# Shaping a minibinder for a bacterial DUF4440 protein

The starting design is a 66-residue minibinder that rests its second helix and C-terminal loop against a bacterial DUF4440 domain-containing protein. However believable, the structures and binding effects here are computed, not measured.

Target sequence: MKNRHVPALVPLLMALGLMADPLCAEIGTPDPSAAVLERDRLFWKAYNACDVKTMGEFFTEDVEFYHDKGGPTLGLASLVGSIKTNLCSNPNWRLRREAVDGTIRVFPLKKDNVVYGAILSGEHLFYVLENGKPESLDGRARFTHLWLLKDGAWSMARVFSYDHGPASDVR

Starting design: MSLEERIKEVNKKIIPVLEEVLAEAKKIIDENAEDDSEEMRELRKAYNDLMNLLSRLFVRVYGYPV

Target residues are always identified as such, and all others belong to the binder. Helix 2 runs past target Asn86, Asn90 and Trp93, with Arg60 forming a salt bridge to target Asp138. In the loop, Tyr64 lies against target Phe126 and His164, and Val66 meets target Phe43 and Ile83. Each candidate is built from, and compared with, the best design so far, called the template.

## Helix 2 and the adjoining loop

Problem: Asn52 hydrogen-bonds to target Asn90 and Asn131, and the Tyr62 backbone to target His67 and Gly70. How would you describe the impact of N52F with Y62S?

Solution: Strongly negative, most likely. No reliable binding pose emerges, so there are no contacts to inspect. Phenylalanine cannot make asparagine's side-chain hydrogen bonds, but either substitution could be responsible.

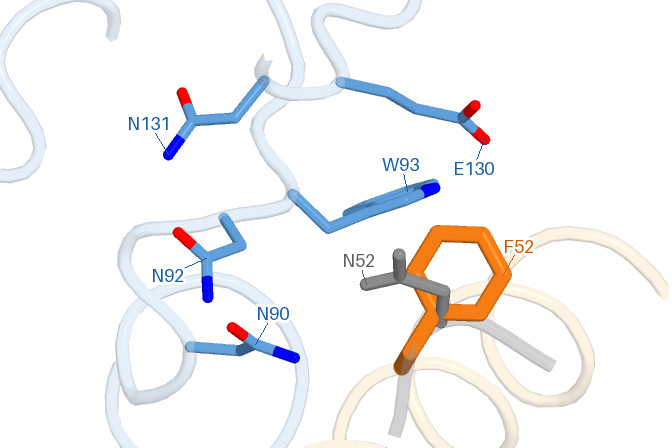
N52F near target Asn90, Trp93 and Asn131, with the old side chain gray, the new one orange and target residues blue. Each close-up shows one of several predicted models, with close polar atoms joined by dashes; the discussion ignores those that don't recur across predictions.

Problem: Phe58 touches target Asn86, Arg60 pairs with target Asp138, and Pro65 contacts target Tyr47 and Leu87. Suppose someone swaps in F58H, R60K and P65L. Is that an upgrade?

Solution: No, the prediction is a wash. His58 bonds to the backbone of target Asn86, and Leu65 reaches target Phe65 and Ile83. Losing the position 60 salt bridge and Tyr62's contacts may cancel those gains.

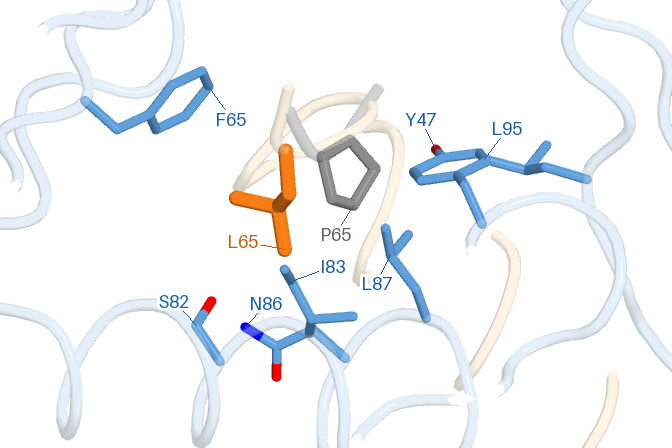
P65L among target Tyr47, Phe65, Ile83 and Leu87.

Problem: Met51 rests on target Asn90, while Asn52 bonds to target Asn90 and Asn131. Does a candidate with M51I and N52H keep, gain or lose binding?

Solution: It is predicted to lose binding. Ile51 adds contact with target Ser89, and His52 bonds to target Glu130. Positions 52 and 55 both give up hydrogen bonds to target Asn90, plausibly a poor trade.

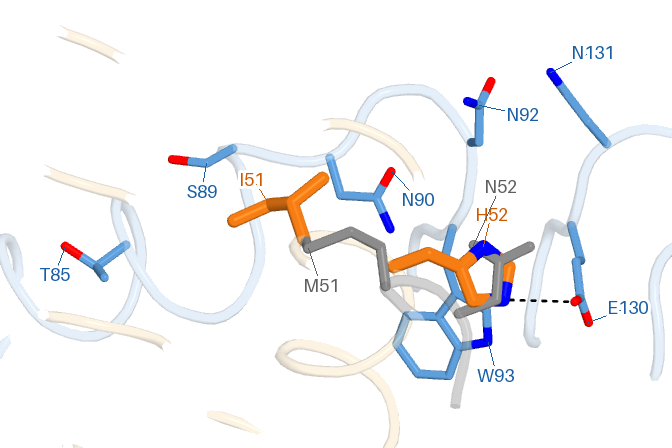
M51I and N52H beside target Ser89, Asn90, Trp93 and Glu130.

Problem: Arg56 leans on target Trp93, and Val66 on target Phe43 and Ile83. Should you expect R56V with V66H to boost binding?

Solution: No, expect a decline. Val56 still touches target Trp93, while His66 moves to target Trp44 and Tyr47, and Tyr62 loses its contacts. Polar histidine may suit this greasy patch poorly, though its effect is not isolated.

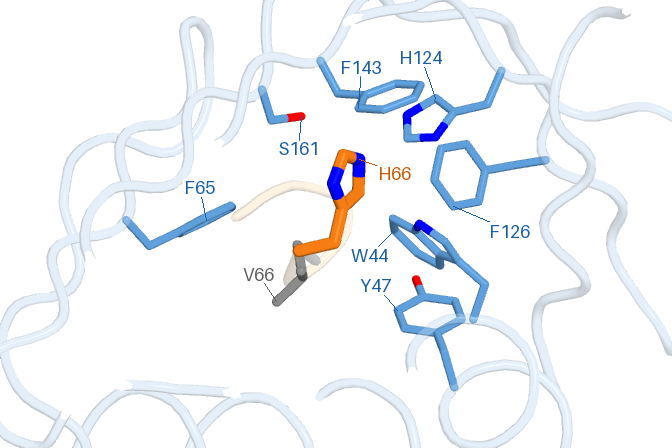
V66H near target Trp44, Tyr47 and Phe65.

Problem: Asn52 contacts target Asn90, Trp93 and Asn131, and Tyr62 meets target His67 and Gly70. Does N52F with Y62D weaken or strengthen binding?

Solution: It sharply weakens predicted binding, again leaving no trustworthy pose. N52F is common to both failures, but both also remove the ring at position 62, so the cause stays unresolved.

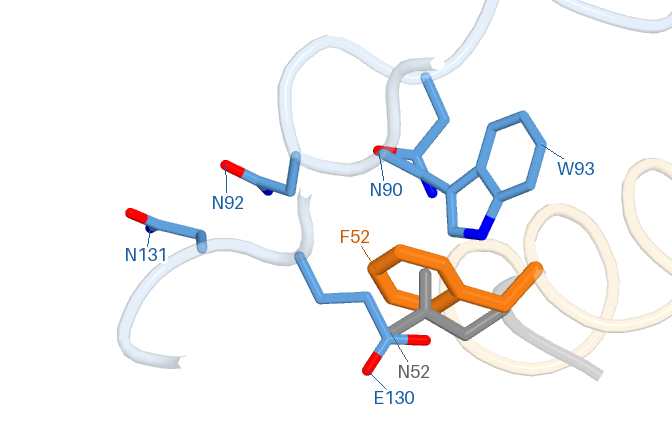
N52F beside target Asn90, Asn92, Trp93 and Asn131.

Problem: Lys8, on helix 1, only grazes target Lys69, and Arg56 lies on target Trp93. Is K8N with R56A an upgrade?

Solution: No, it is modelled as a sidegrade. Asn8 remains peripheral, and even alanine reaches target Trp93, suggesting that the charged end of Arg56 adds little.

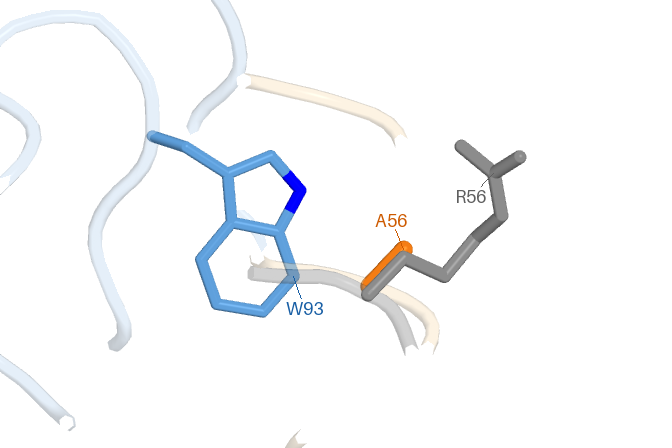
R56A next to target Trp93.

Problem: Ser55 bonds to target Asn90, Phe58 touches target Asn86, and Val59 touches target Trp93. How would you describe the impact of S55P, F58W and V59G?

Solution: Very negative, most likely, with no dependable pose predicted. Proline interrupts helical hydrogen bonding and glycine loosens helices, so helix 2 may be destabilized. The bulky tryptophan could also contribute.

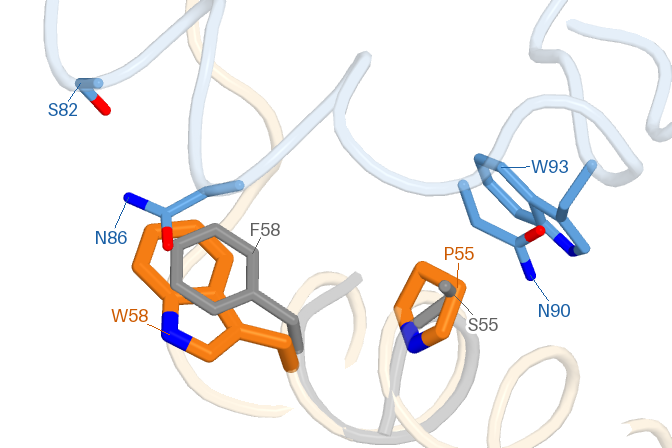
S55P and F58W facing target Asn86, Asn90 and Trp93.

## The loop and the target's aromatic residues

Problem: Lys8 brushes target Lys69, and Val66 sits against target Phe43 and Ile83. Suppose K8R and V66I go in. Would that be an upgrade?

Solution: Yes, a predicted upgrade, and this candidate becomes the template. Arg8 bonds to the backbone of target Lys69. Ile66 nestles among target Phe43, Trp44, Tyr47, Phe59, Phe65 and Val159. Its extra carbon probably fills this hydrophobic pocket better, although either substitution may supply the gain.

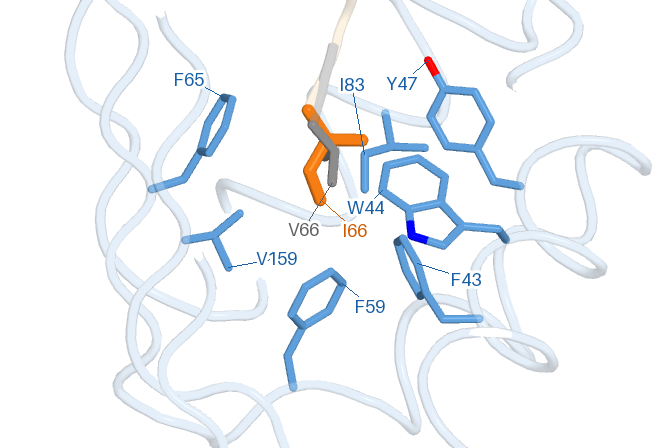
V66I among target Phe43, Trp44, Tyr47, Phe59 and Phe65.

Problem: Phe58 touches target Asn86, Tyr62 meets target His67 and Gly70, and Pro65 contacts target Tyr47, Asn86 and Leu87. With F58R, Y62F and P65E, is binding kept, gained or lost?

Solution: A gain is predicted, and all three join the template. The pose shifts. Glu65 takes over Tyr64's place by target Phe126 and His164, bonding to target His67 and, through its backbone, target Ser161, despite the like charge of nearby target Asp138. Arg58 bonds to target Asn86 and the backbone of target Thr85, while Phe62 makes little contact. The new polar links probably help, but credit cannot be divided here.

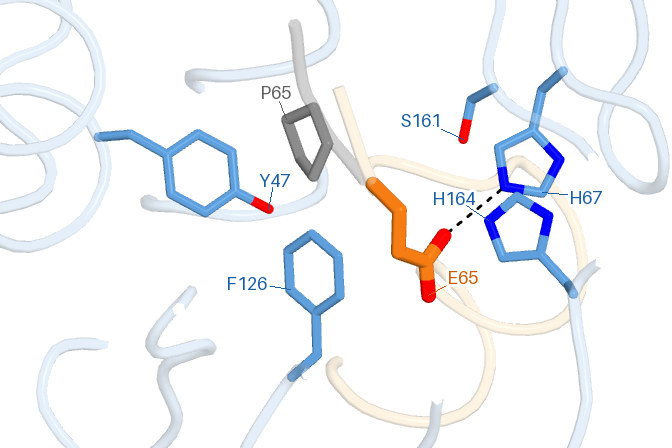
P65E near target His67, Phe126, Ser161 and His164, with the earlier binder overlaid on the candidate's pose.

Problem: Tyr64 now lies along target Ser82, Ile83, Asn86 and Leu87, its backbone bonded to target Tyr47. Should you expect Y64V to boost binding?

Solution: Yes, a boost is expected, and Val64 is carried forward. It keeps the backbone bond and the contact with target Leu87. Arg58 switches a hydrogen bond from target Asn86 to target Ser89, and Phe62 settles onto target Asn86. The smaller side chain may let its neighbors seat better.

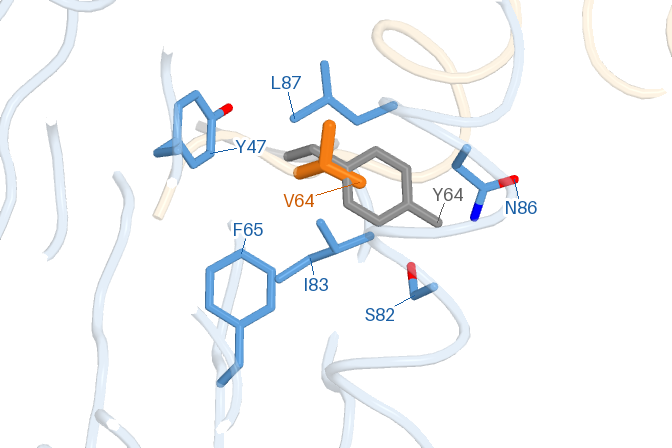
Y64V beside target Tyr47, Ile83, Asn86 and Leu87.

## Helix 2 along target Thr85 to Trp93

Problem: Phe62 rests against target Asn86. Does F62H weaken or strengthen binding?

Solution: Neither; predicted binding is steady, and the template keeps Phe62. Histidine makes the same contact, so either ring appears adequate.

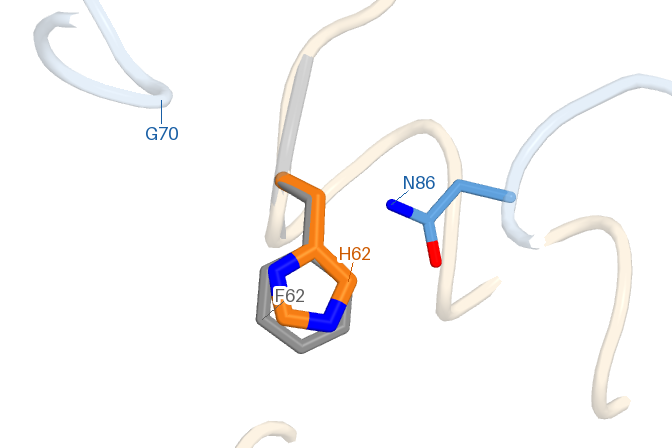
F62H near target Gly70 and Asn86.

Problem: Ser55 hydrogen-bonds to target Asn90 and touches target Trp93. Is S55Y an upgrade?

Solution: No, a predicted downgrade. Tyrosine spreads to target Asn86 and Leu87 and bonds to the backbone of target Ser89. However, Met51 loses its backbone bond to target Asn90, and Arg58 its bond to target Ser89. The ring probably crowds a close-fitting spot.

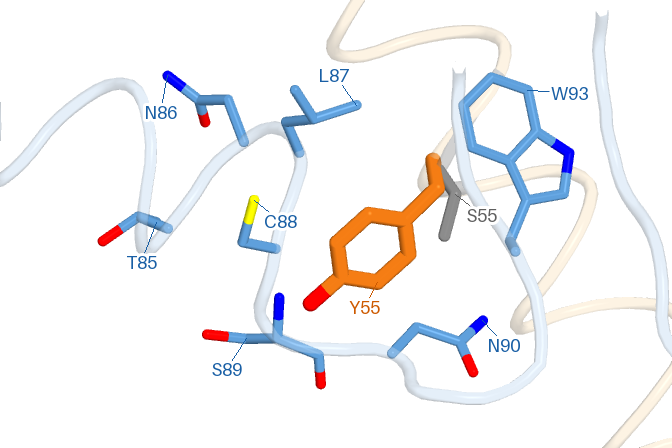
S55Y amid target Asn86, Leu87, Ser89, Asn90 and Trp93.

Problem: Arg56 lies against target Trp93. How would you describe the impact of R56L?

Solution: Negligible, most likely, so Arg56 stays. Leucine preserves the contact, as alanine does, which suggests a tolerant position.

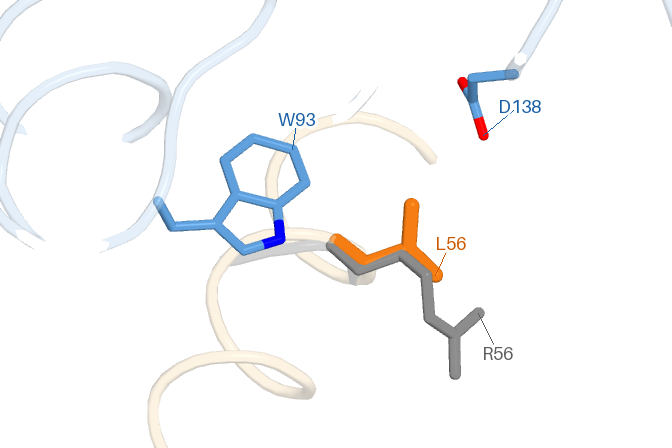
R56L with target Trp93 and Asp138.

Problem: Arg58 touches target Asn86 and bonds to target Ser89 and the backbone of target Thr85. Suppose R58F restores the original residue. Would that be an upgrade?

Solution: No, a large downgrade is predicted. Phenylalanine still touches target Asn86 but makes neither hydrogen bond, and Glu4 and Arg8 lose contacts with target Lys69. This lone substitution shows that position 58 matters in this template, probably through arginine's hydrogen-bond donors.

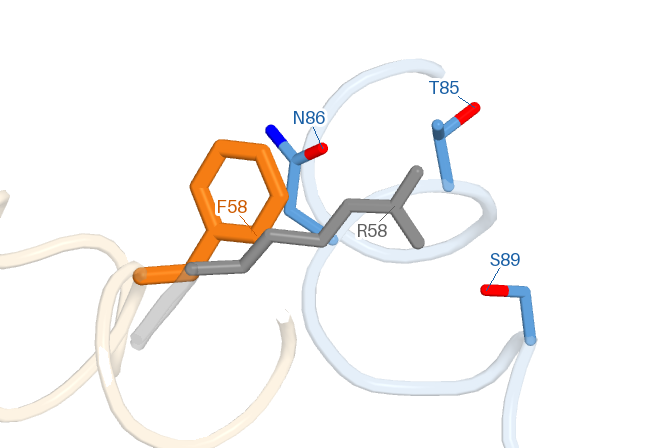
R58F facing target Thr85, Asn86 and Ser89.

Problem: Asn48 scarcely reaches target Asn92. Is the N48Y candidate expected to keep, gain or lose binding?

Solution: It is expected to keep it, and the template is unchanged. Tyrosine hardly engages target Asn92 either, presumably because it sits at the rim of the interface.

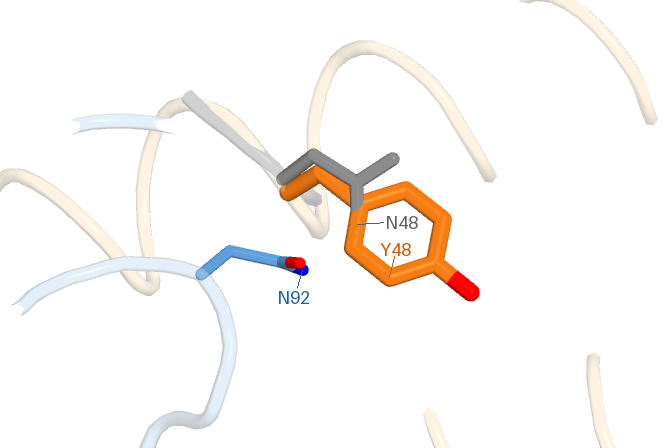
N48Y near target Asn92.

## Polar contacts of the loop and helix

Problem: Phe62 touches target Asn86, Val64's backbone bonds to target Tyr47, and Glu65 bonds to target His67 and Ser161. Should you expect a boost from F62Y, V64P and E65D?

Solution: No, expect a decline. Tyr62 keeps its contact and Asp65 bonds to target His67 and His164, but the loop's backbone bonds to target Tyr47 and Ser161 disappear. Rigid proline, shorter aspartate or both may pull the loop out of position.

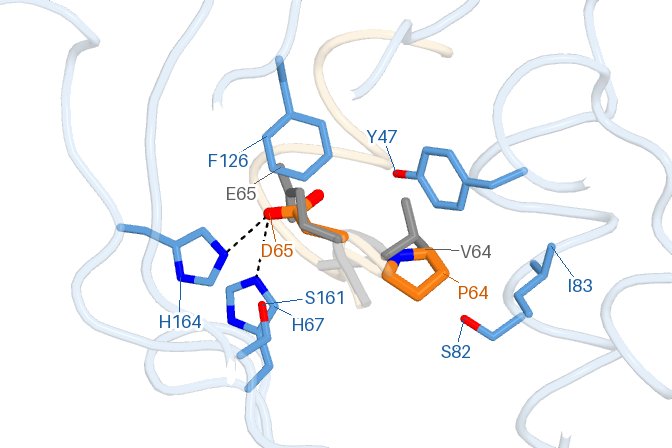
V64P and E65D near target Tyr47, His67, Ser161 and His164.

Problem: Arg58 bonds to target Thr85 and Ser89, and Glu65 to target His67 and Ser161. Does R58K with E65Y weaken or strengthen binding?

Solution: It greatly weakens modelled binding. Lys58 holds target Thr85 but drops the bond to target Ser89. Tyr65 lies on target Leu95, Phe126 and His164, bonding to target Asp138 in place of target His67. Either lost bond could matter.

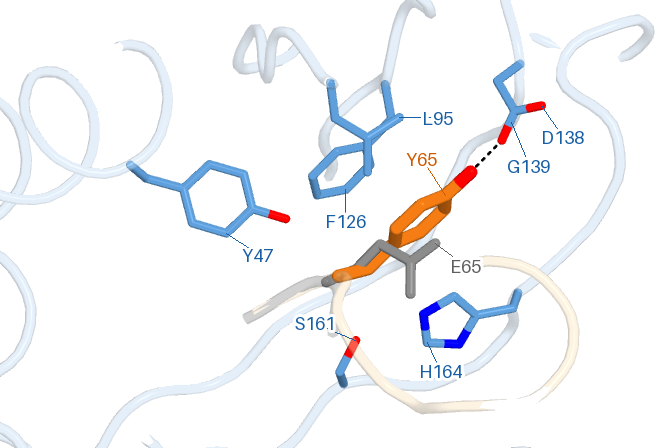
E65Y among target Leu95, Phe126, Asp138 and His164.

Problem: Arg58 spans target Thr85, Asn86 and Ser89. Is R58I an upgrade?

Solution: No, the prediction is a steep downgrade. Like phenylalanine, isoleucine touches target Asn86 but forfeits both hydrogen bonds. Packing alone seems insufficient here, whether aromatic or aliphatic.

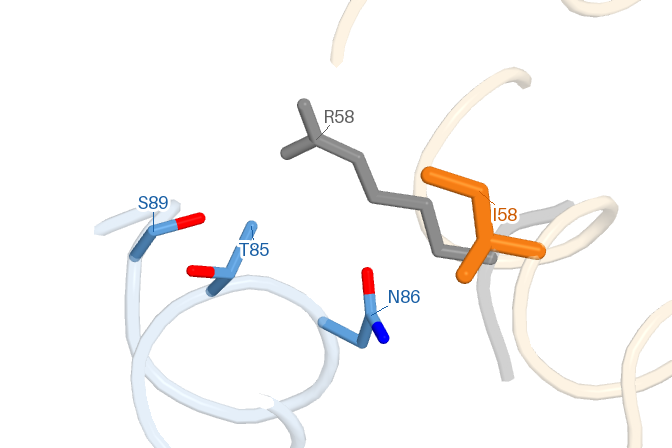
R58I beside target Thr85, Asn86 and Ser89.

Problem: Ser55 sits by target Trp93, bonded to target Asn90. How would you describe the impact of S55Q?

Solution: Negative, most likely. Glutamine bonds to target Ser89 and the backbones of target Asn86, Leu87 and Asn90, while Met51 stops packing against target Asn90. These richer contacts do not explain the decline, though, as with tyrosine, size may be the trouble.

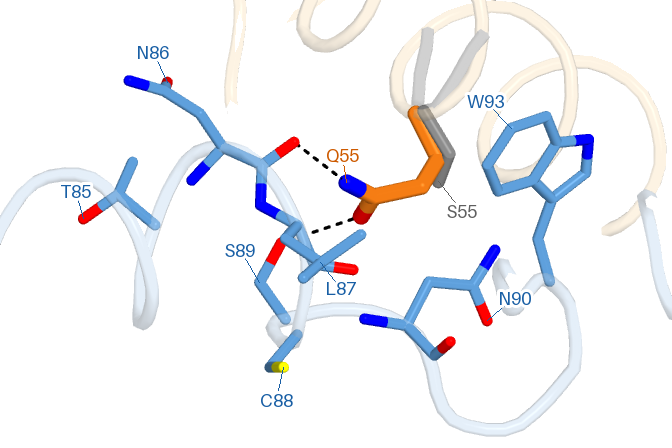
S55Q amid target Asn86, Leu87, Ser89, Asn90 and Trp93.

## The whole interface

The best design carries K8R, F58R, Y62F, Y64V, P65E and V66I. It is predicted to bind far better than the starting design, with a confidently modelled interface.

Final design: MSLEERIREVNKKIIPVLEEVLAEAKKIIDENAEDDSEEMRELRKAYNDLMNLLSRLRVRVFGVEI

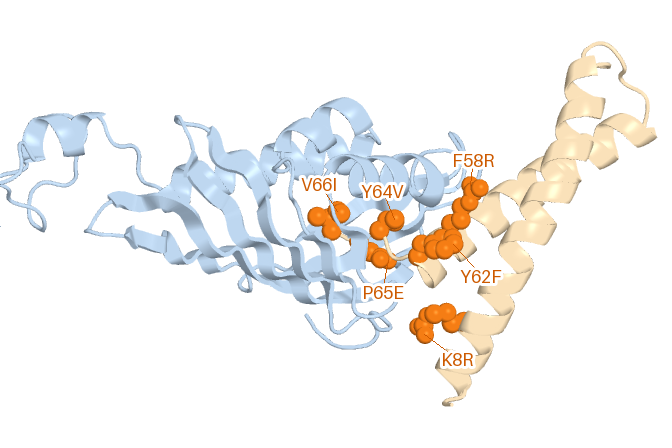
The final complex, with the target pale blue, the binder pale orange and side chains that differ from the start as orange spheres.

In the loop, the predictions favor an aliphatic residue such as Ile66 for the target's aromatic pocket, Glu65 to reach target His67, and compact Val64 beside target Leu87, with backbone bonds to target Tyr47 and Ser161 intact. Of these three residues, only Val64 has its benefit isolated.

On helix 2, they favor Arg58, a long hydrogen-bond donor reaching target Thr85 and Ser89, and small, polar Ser55 at target Asn90. Asn52 also appears worth keeping, though it is only ever changed alongside other residues. Val59 rests on target Trp93, and salt bridges join Arg60 to target Asp138 and helix 1's Glu4 to target Lys69. Positions 48 and 56 look tolerant, and position 62 accepts phenylalanine or histidine.

The predictions disfavor nonpolar residues at 58 in the final pose, larger side chains at 55 and, on evidence from combined substitutions, helix breakers in helix 2, proline at 64 and histidine at 66. Added contacts are no guarantee of a gain, especially when they displace existing hydrogen bonds.